The target is a Microbacteriaceae protein containing the DNA-binding domain of a methylated-DNA-[protein]-cysteine S-methyltransferase, and the sequence here may cover only one domain of it.

Target sequence: MDEDFIEGVHAVVEGVPPGHVIAYSQVAALIGSRSARGVGRVMRYYGSALPWWRVVRSDGVVPAERAARAAAHYDAEGTPYTVTANGLRLGRAAFTD

The site is mostly helical. The target's small and nonpolar G8, A11, V12, G15 and L30 offer a surface for close packing, alongside the acidic D4, E7 and E14. Loops contribute P17, H20, G32 and T96.

The starting design is a 63-residue helical minibinder: DSESDSEEAKKLFKILMRKFLGEMLKFKWEDFKKFFKKYKKKNGKLKDSKSNELFLEAFKAAQ

Backbone model:
């Protein structure tokens, strides 16, 4: 995986303030890439040291396997979300623009 | 010139994202990094929030 791509993902993700989230596609766009899947791959391999709960799908869905850990962070940061049958969904106000 | 400057650029990017999120979402990381390296070479290290804000104004003007 390209070092400049990884650097860009880190820079953008670390910049997302508490209480906000960003879509994988938005991260890609900010680093001049079309590869939301590449962003997901970086998050999977390097994301444990990053605020991983602040990077989400554009539809705002967080799957059940992560929902409890993510919700703990959202509660601490004041990030709006609702609980769903399959996990949780971020409120529109949480998205960076 | 290289990795140290890139790490400083990431720190500044994070600071400016926190303060000026809406403005910062308009800019690409690579453009920011390139401008930061050029700016630092000419003006030296940014030492405080005032110099960070002056940097942002110069960056905006250059875009």

Every structure and every effect on binding described here is computed, not measured. Each new design is made from, and compared with, the working design, meaning the best one so far. Mutations are always in the binder.

## Design 1: K10R and M24I

K10, in helix 1, rests against the target's A11, while M24, in helix 2, has no consistent target contact. The pair gives a large predicted loss and is dropped. The binder can no longer be placed reliably on the target, and this design alone cannot show which mutation is responsible.

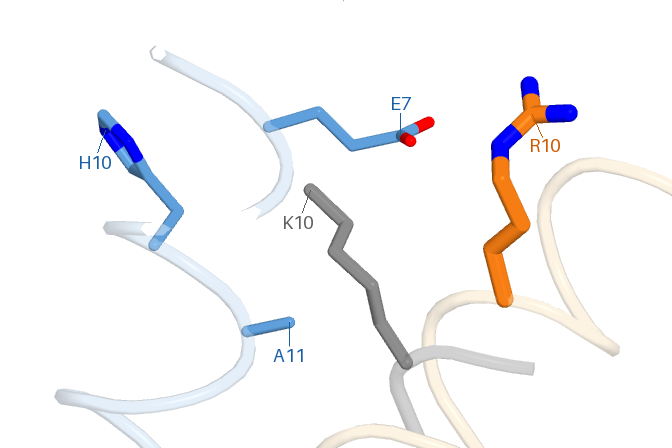
K10R overlaid on the earlier pose, with the old side chain gray, the new one orange, and target E7, H10 and A11 blue. Here and below, any dashes link polar atoms that lie close in one sampled model; the discussion ignores those that don't recur across predictions.

## Design 2: L21I and F27M

L21, in helix 2, sits against the target's P17, H20 and T96, and the loop residue F27 grazes target L30. A large predicted loss follows, leaving the working design unchanged and the new contacts uncertain. Isoleucine branches closer to the backbone than leucine and may fit the patch poorly, but F27M could also contribute.

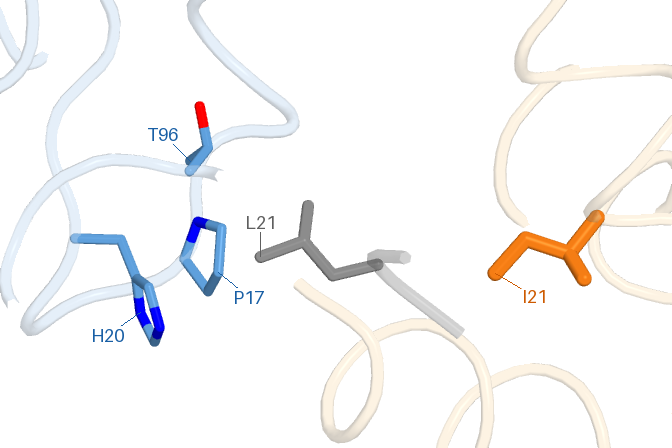
L21I overlaid on the earlier pose, with target P17, H20 and T96.

## Design 3: M24I

M24, which has no regular partner on the target, now changes alone. The result is a large predicted loss, with no dependable binding arrangement. This mutation could therefore account for Design 1 by itself. Interface contacts do not explain the effect, though a beta-branched side chain may disturb helix 2.

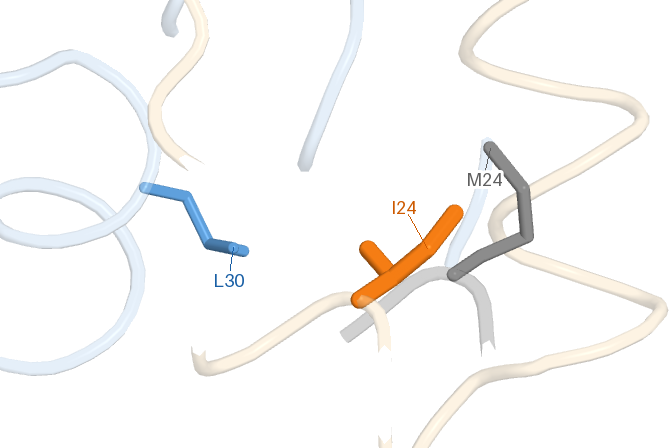
M24I beside target L30.

## Design 4: F59Y

F59 lies in helix 4 and makes no sustained contact with the target. Adding a hydroxyl to its ring brings a large predicted loss, and the binder's placement becomes uncertain. Any cause is probably indirect, perhaps a change in the binder's own packing.

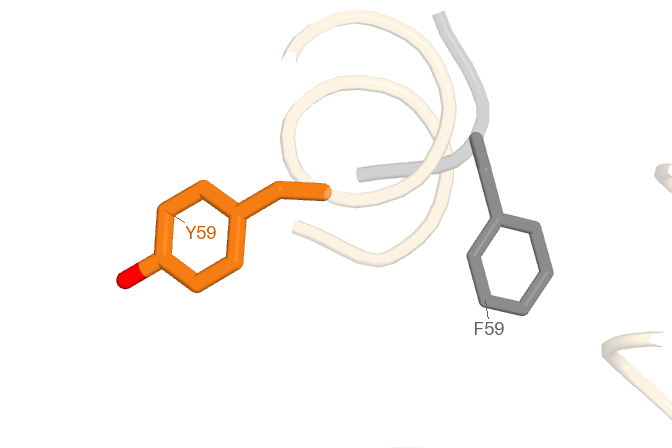
F59Y overlaid on the earlier pose, with no target residue near enough to draw.

## Design 5: K33N

K33, in helix 3, forms a salt bridge with the target's E7. With asparagine there, the predicted loss is large and the complex is poorly defined. A short, neutral side chain cannot keep that charge pair, which likely matters at this acidic part of the site.

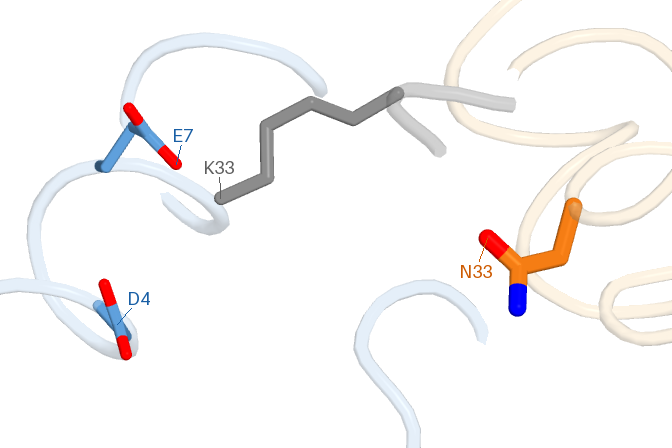
K33N overlaid on the earlier pose, near target D4 and E7.

## Design 6: L21P

Proline replaces the leucine that meets the target's P17, H20 and T96. This is a predicted loss, and no trustworthy arrangement emerges. Proline offers less nonpolar reach and lacks the backbone NH needed for helical hydrogen bonding, so both the contact and helix 2 may suffer.

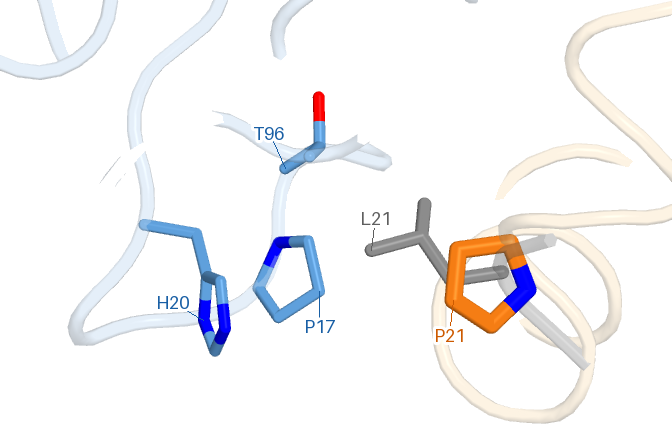
L21P with target P17, H20 and T96.

## Design 7: K10T and F13L

In helix 1, K10 touches the target's A11, and F13 covers both A11 and V12. Together the mutations produce a large predicted loss, with the interface unresolved. Both replacements are smaller and may leave this surface less well covered, although their effects cannot be separated.

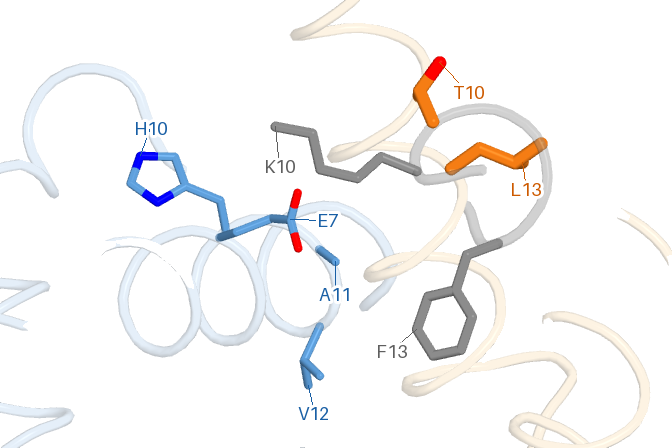
K10T and F13L overlaid on the earlier pose, with target E7, H10, A11 and V12.

## Design 8: K28R

The loop residue K28 leans on the target's L30. Arginine gives a predicted loss, and its contacts cannot be assigned with confidence. Since the charge is preserved, the broader guanidinium tip may be what suits this spot less well.

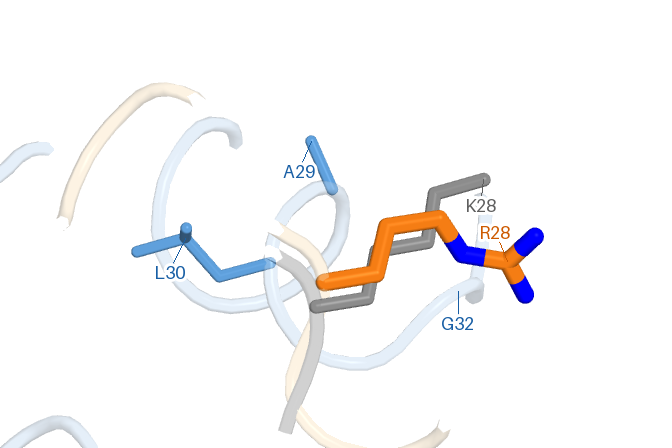
K28R near target A29, L30 and G32.

## Design 9: K14S

K14, in helix 1, lies along the target's E14 and G15. Shortening it to serine causes a large predicted loss and leaves the binding mode unclear. Serine gives up a long side chain and a positive charge near an acidic residue, and it favors helices less; any of these could contribute.

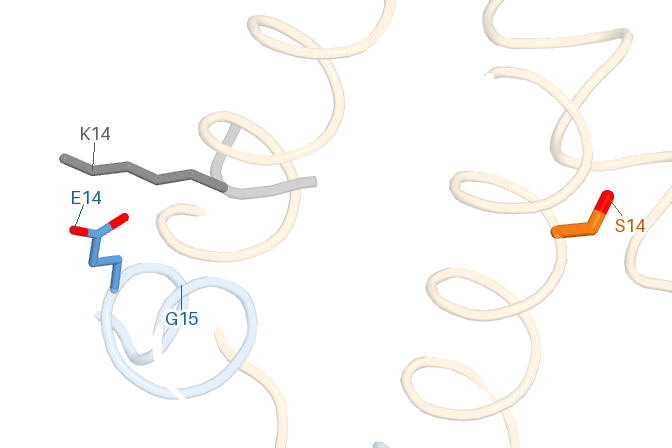
K14S overlaid on the earlier pose, with target E14 and G15.

## Design 10: R18F and K33E

R18, in helix 1, only brushes the target's G15, while K33 pairs with target E7. The design shows a large predicted loss and cannot be positioned reliably. Glutamate at 33 would be expected to repel E7, consistent with Design 5, but the part played by R18F is unknown.

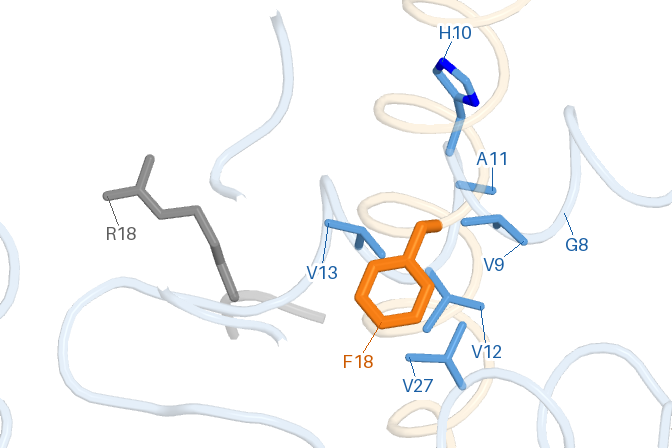
R18F overlaid on the earlier pose, with target residues including G8, H10, A11 and V12.

## Design 11: F27M and E30W

F27 makes glancing contact with the target's L30, and E30, in helix 3, sits near the similarly charged target E7. The outcome is a large predicted loss, without a well-defined complex. Any relief of charge repulsion may be outweighed by tryptophan's bulk or by removal of the F27 ring.

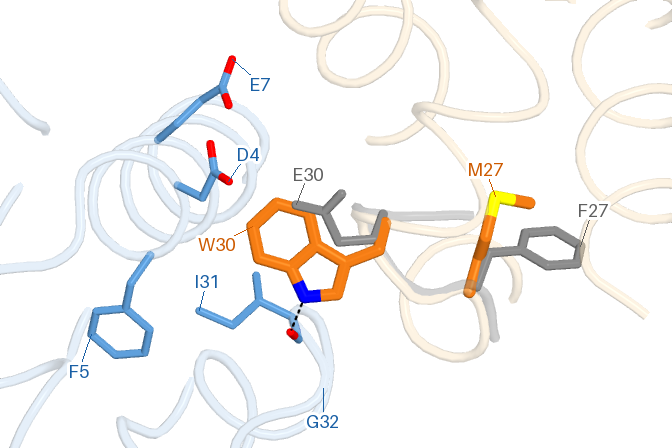
F27M and E30W with target D4, F5, E7, I31 and G32.

## Design 12: K10N and W29Y

K10 contacts the target's A11. W29, in helix 3, lies across target E7, G8 and A11, hydrogen bonds to E7, and shares a backbone hydrogen bond with target L30. Changing both leads to a large predicted loss, so the starting sequence remains the working design. The new contacts are uncertain. Tyrosine may cover less of this shallow surface than tryptophan, though K10N may share the blame.

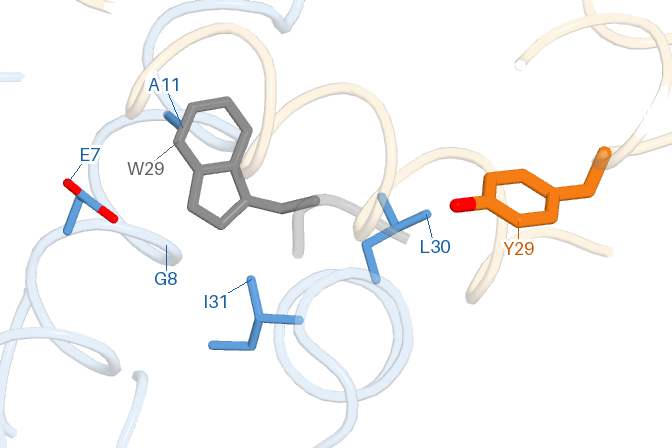
W29Y overlaid on the earlier pose, with target E7, G8, A11, L30 and I31.

## Design 13: K10R and R18H

K10 rests on the target's A11, and R18 skims target G15. The pair delivers a large predicted gain and becomes the working design.

R10 keeps the A11 contact, reaches target H10 and forms a salt bridge with target E14. H18 hydrogen bonds to the backbone of E14 and settles against target G15 and P17, while the binder's K14 loses its G15 contact. Arginine's reach and histidine's compact polar ring plausibly suit this stretch, engaging E14 through both side chain and backbone. Neither mutation is tested alone, so the credit belongs to the pair.

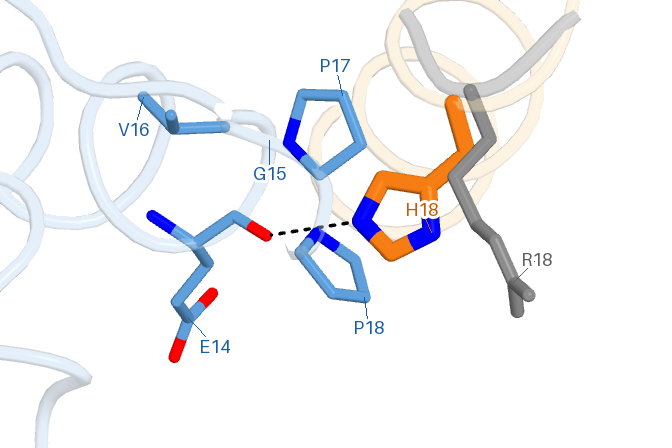
R18H with target E14, G15, V16, P17 and P18.

## Design 14: F13Y

The ring of F13 lies over the target's A11 and V12. Tyrosine yields a predicted gain and joins R10 and H18 in the working design. Y13 touches the same residues, so its contacts do not explain the improvement. The hydroxyl may suit a partly exposed ring edge while the aromatic packing is preserved.

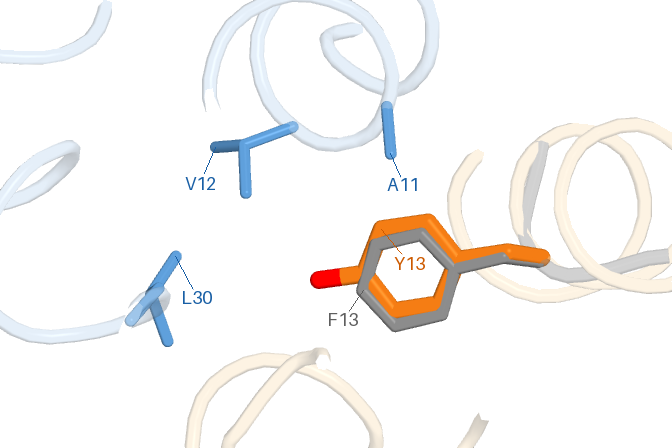
F13Y with target A11, V12 and L30.

## Design 15: S6R and K33Y

S6, in helix 1, lightly contacts the target's E7, the salt-bridge partner of K33. A large predicted loss results, and neither mutation is kept. R6 lies against E7 and forms salt bridges with target D4 and E7, but Y33 has no lasting contact and the binder's W29 loses its packing against E7. New charge pairs from helix 1 apparently cannot replace the hold of helix 3.

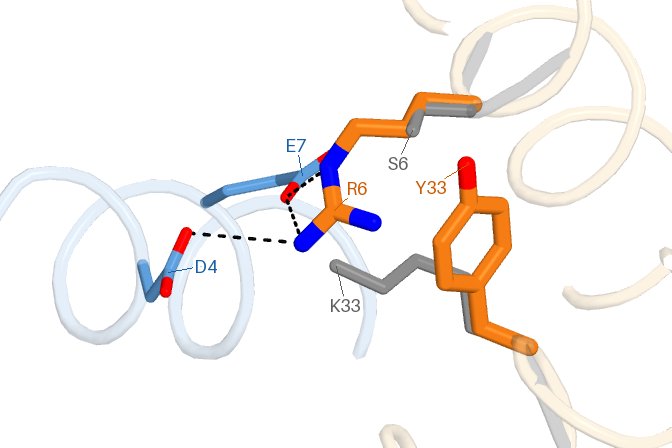
S6R and K33Y with target D4 and E7.

## Design 16: L25V

L25, in helix 2, presses against the target's T96. Valine is set aside after a large predicted loss. V25 contacts target D97 instead, the binder's M24 picks up target V16 and T96, and S6 gains a hydrogen bond to target E7. Meanwhile K28 loses target G32, and E30 is no longer close to target D4 and E7. Such scattered changes suggest that the shorter, beta-branched residue shifts how the binder sits, at a cost the added contacts do not repay.

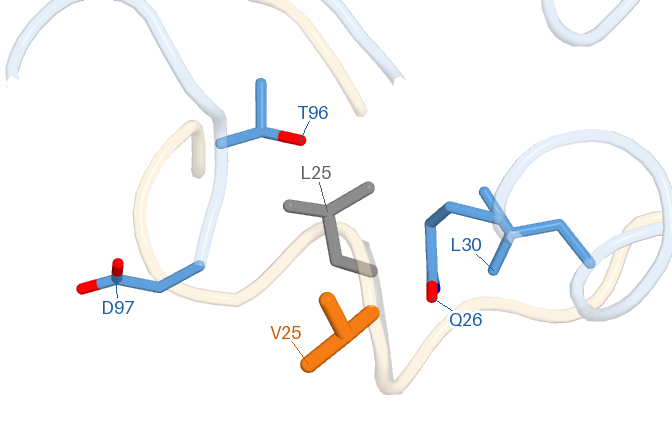
L25V with target Q26, L30, T96 and D97.

## Design 17: H18Y and F27Y

H18 hydrogen bonds to the target's E14 backbone and contacts G15 and P17, while F27 just reaches target L30. The two tyrosines bring a large predicted loss and are not carried forward. No reliable placement remains. Tyrosine may be too long to reproduce histidine's hydrogen bond, but F27Y could also be at fault.

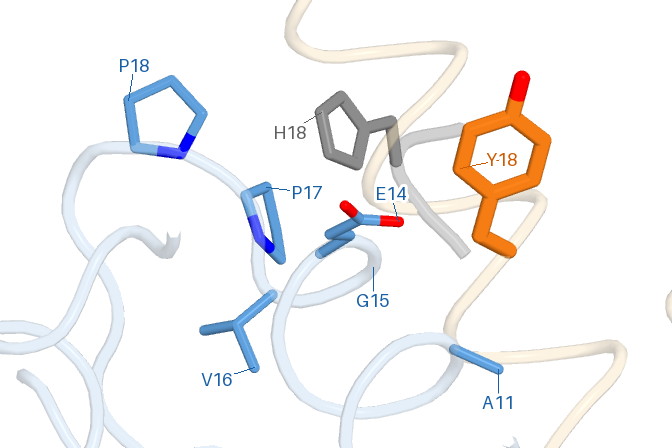
H18Y overlaid on the earlier pose, with target residues including E14, G15 and P17.

## The final design

The best overall is Design 14, which carries K10R, F13Y and R18H. It shows a large predicted gain over the start, and its interface is modelled with confidence.

Final sequence: DSESDSEEARKLYKILMHKFLGEMLKFKWEDFKKFFKKYKKKNGKLKDSKSNELFLEAFKAAQ

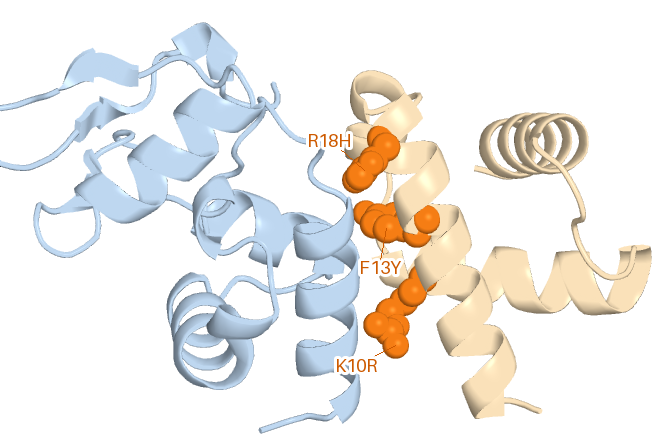
The final complex, with the target pale blue, the binder pale orange and the side chains changed by K10R, F13Y and R18H as orange spheres.

## What this target wants

On binder helix 1, the predictions favor arginine at 10 together with histidine at 18: a long cation for the target's E14 side chain and a compact polar ring for its backbone. Position 13 prefers tyrosine to phenylalanine over target A11 and V12, and M17 covers target G15. On helix 2, leucines at 21 and 25 suit the target's loop patch of P17, H20 and T96. Further along, the favored arrangement has lysine at 28 against target L30, the broad W29 ring over target G8 and A11, and lysine at 33 paired with target E7. The case for W29 rests on its contacts and one paired mutation.

The predictions argue against removing the positive charge at 33, putting serine at 14 or arginine at 28, and introducing proline or beta-branched residues into helix 2. Every design that changes F27 shows a predicted loss, though always with a second mutation. M24 and F59 are also best retained, since even modest changes at positions with no consistent target contact can carry a large predicted cost.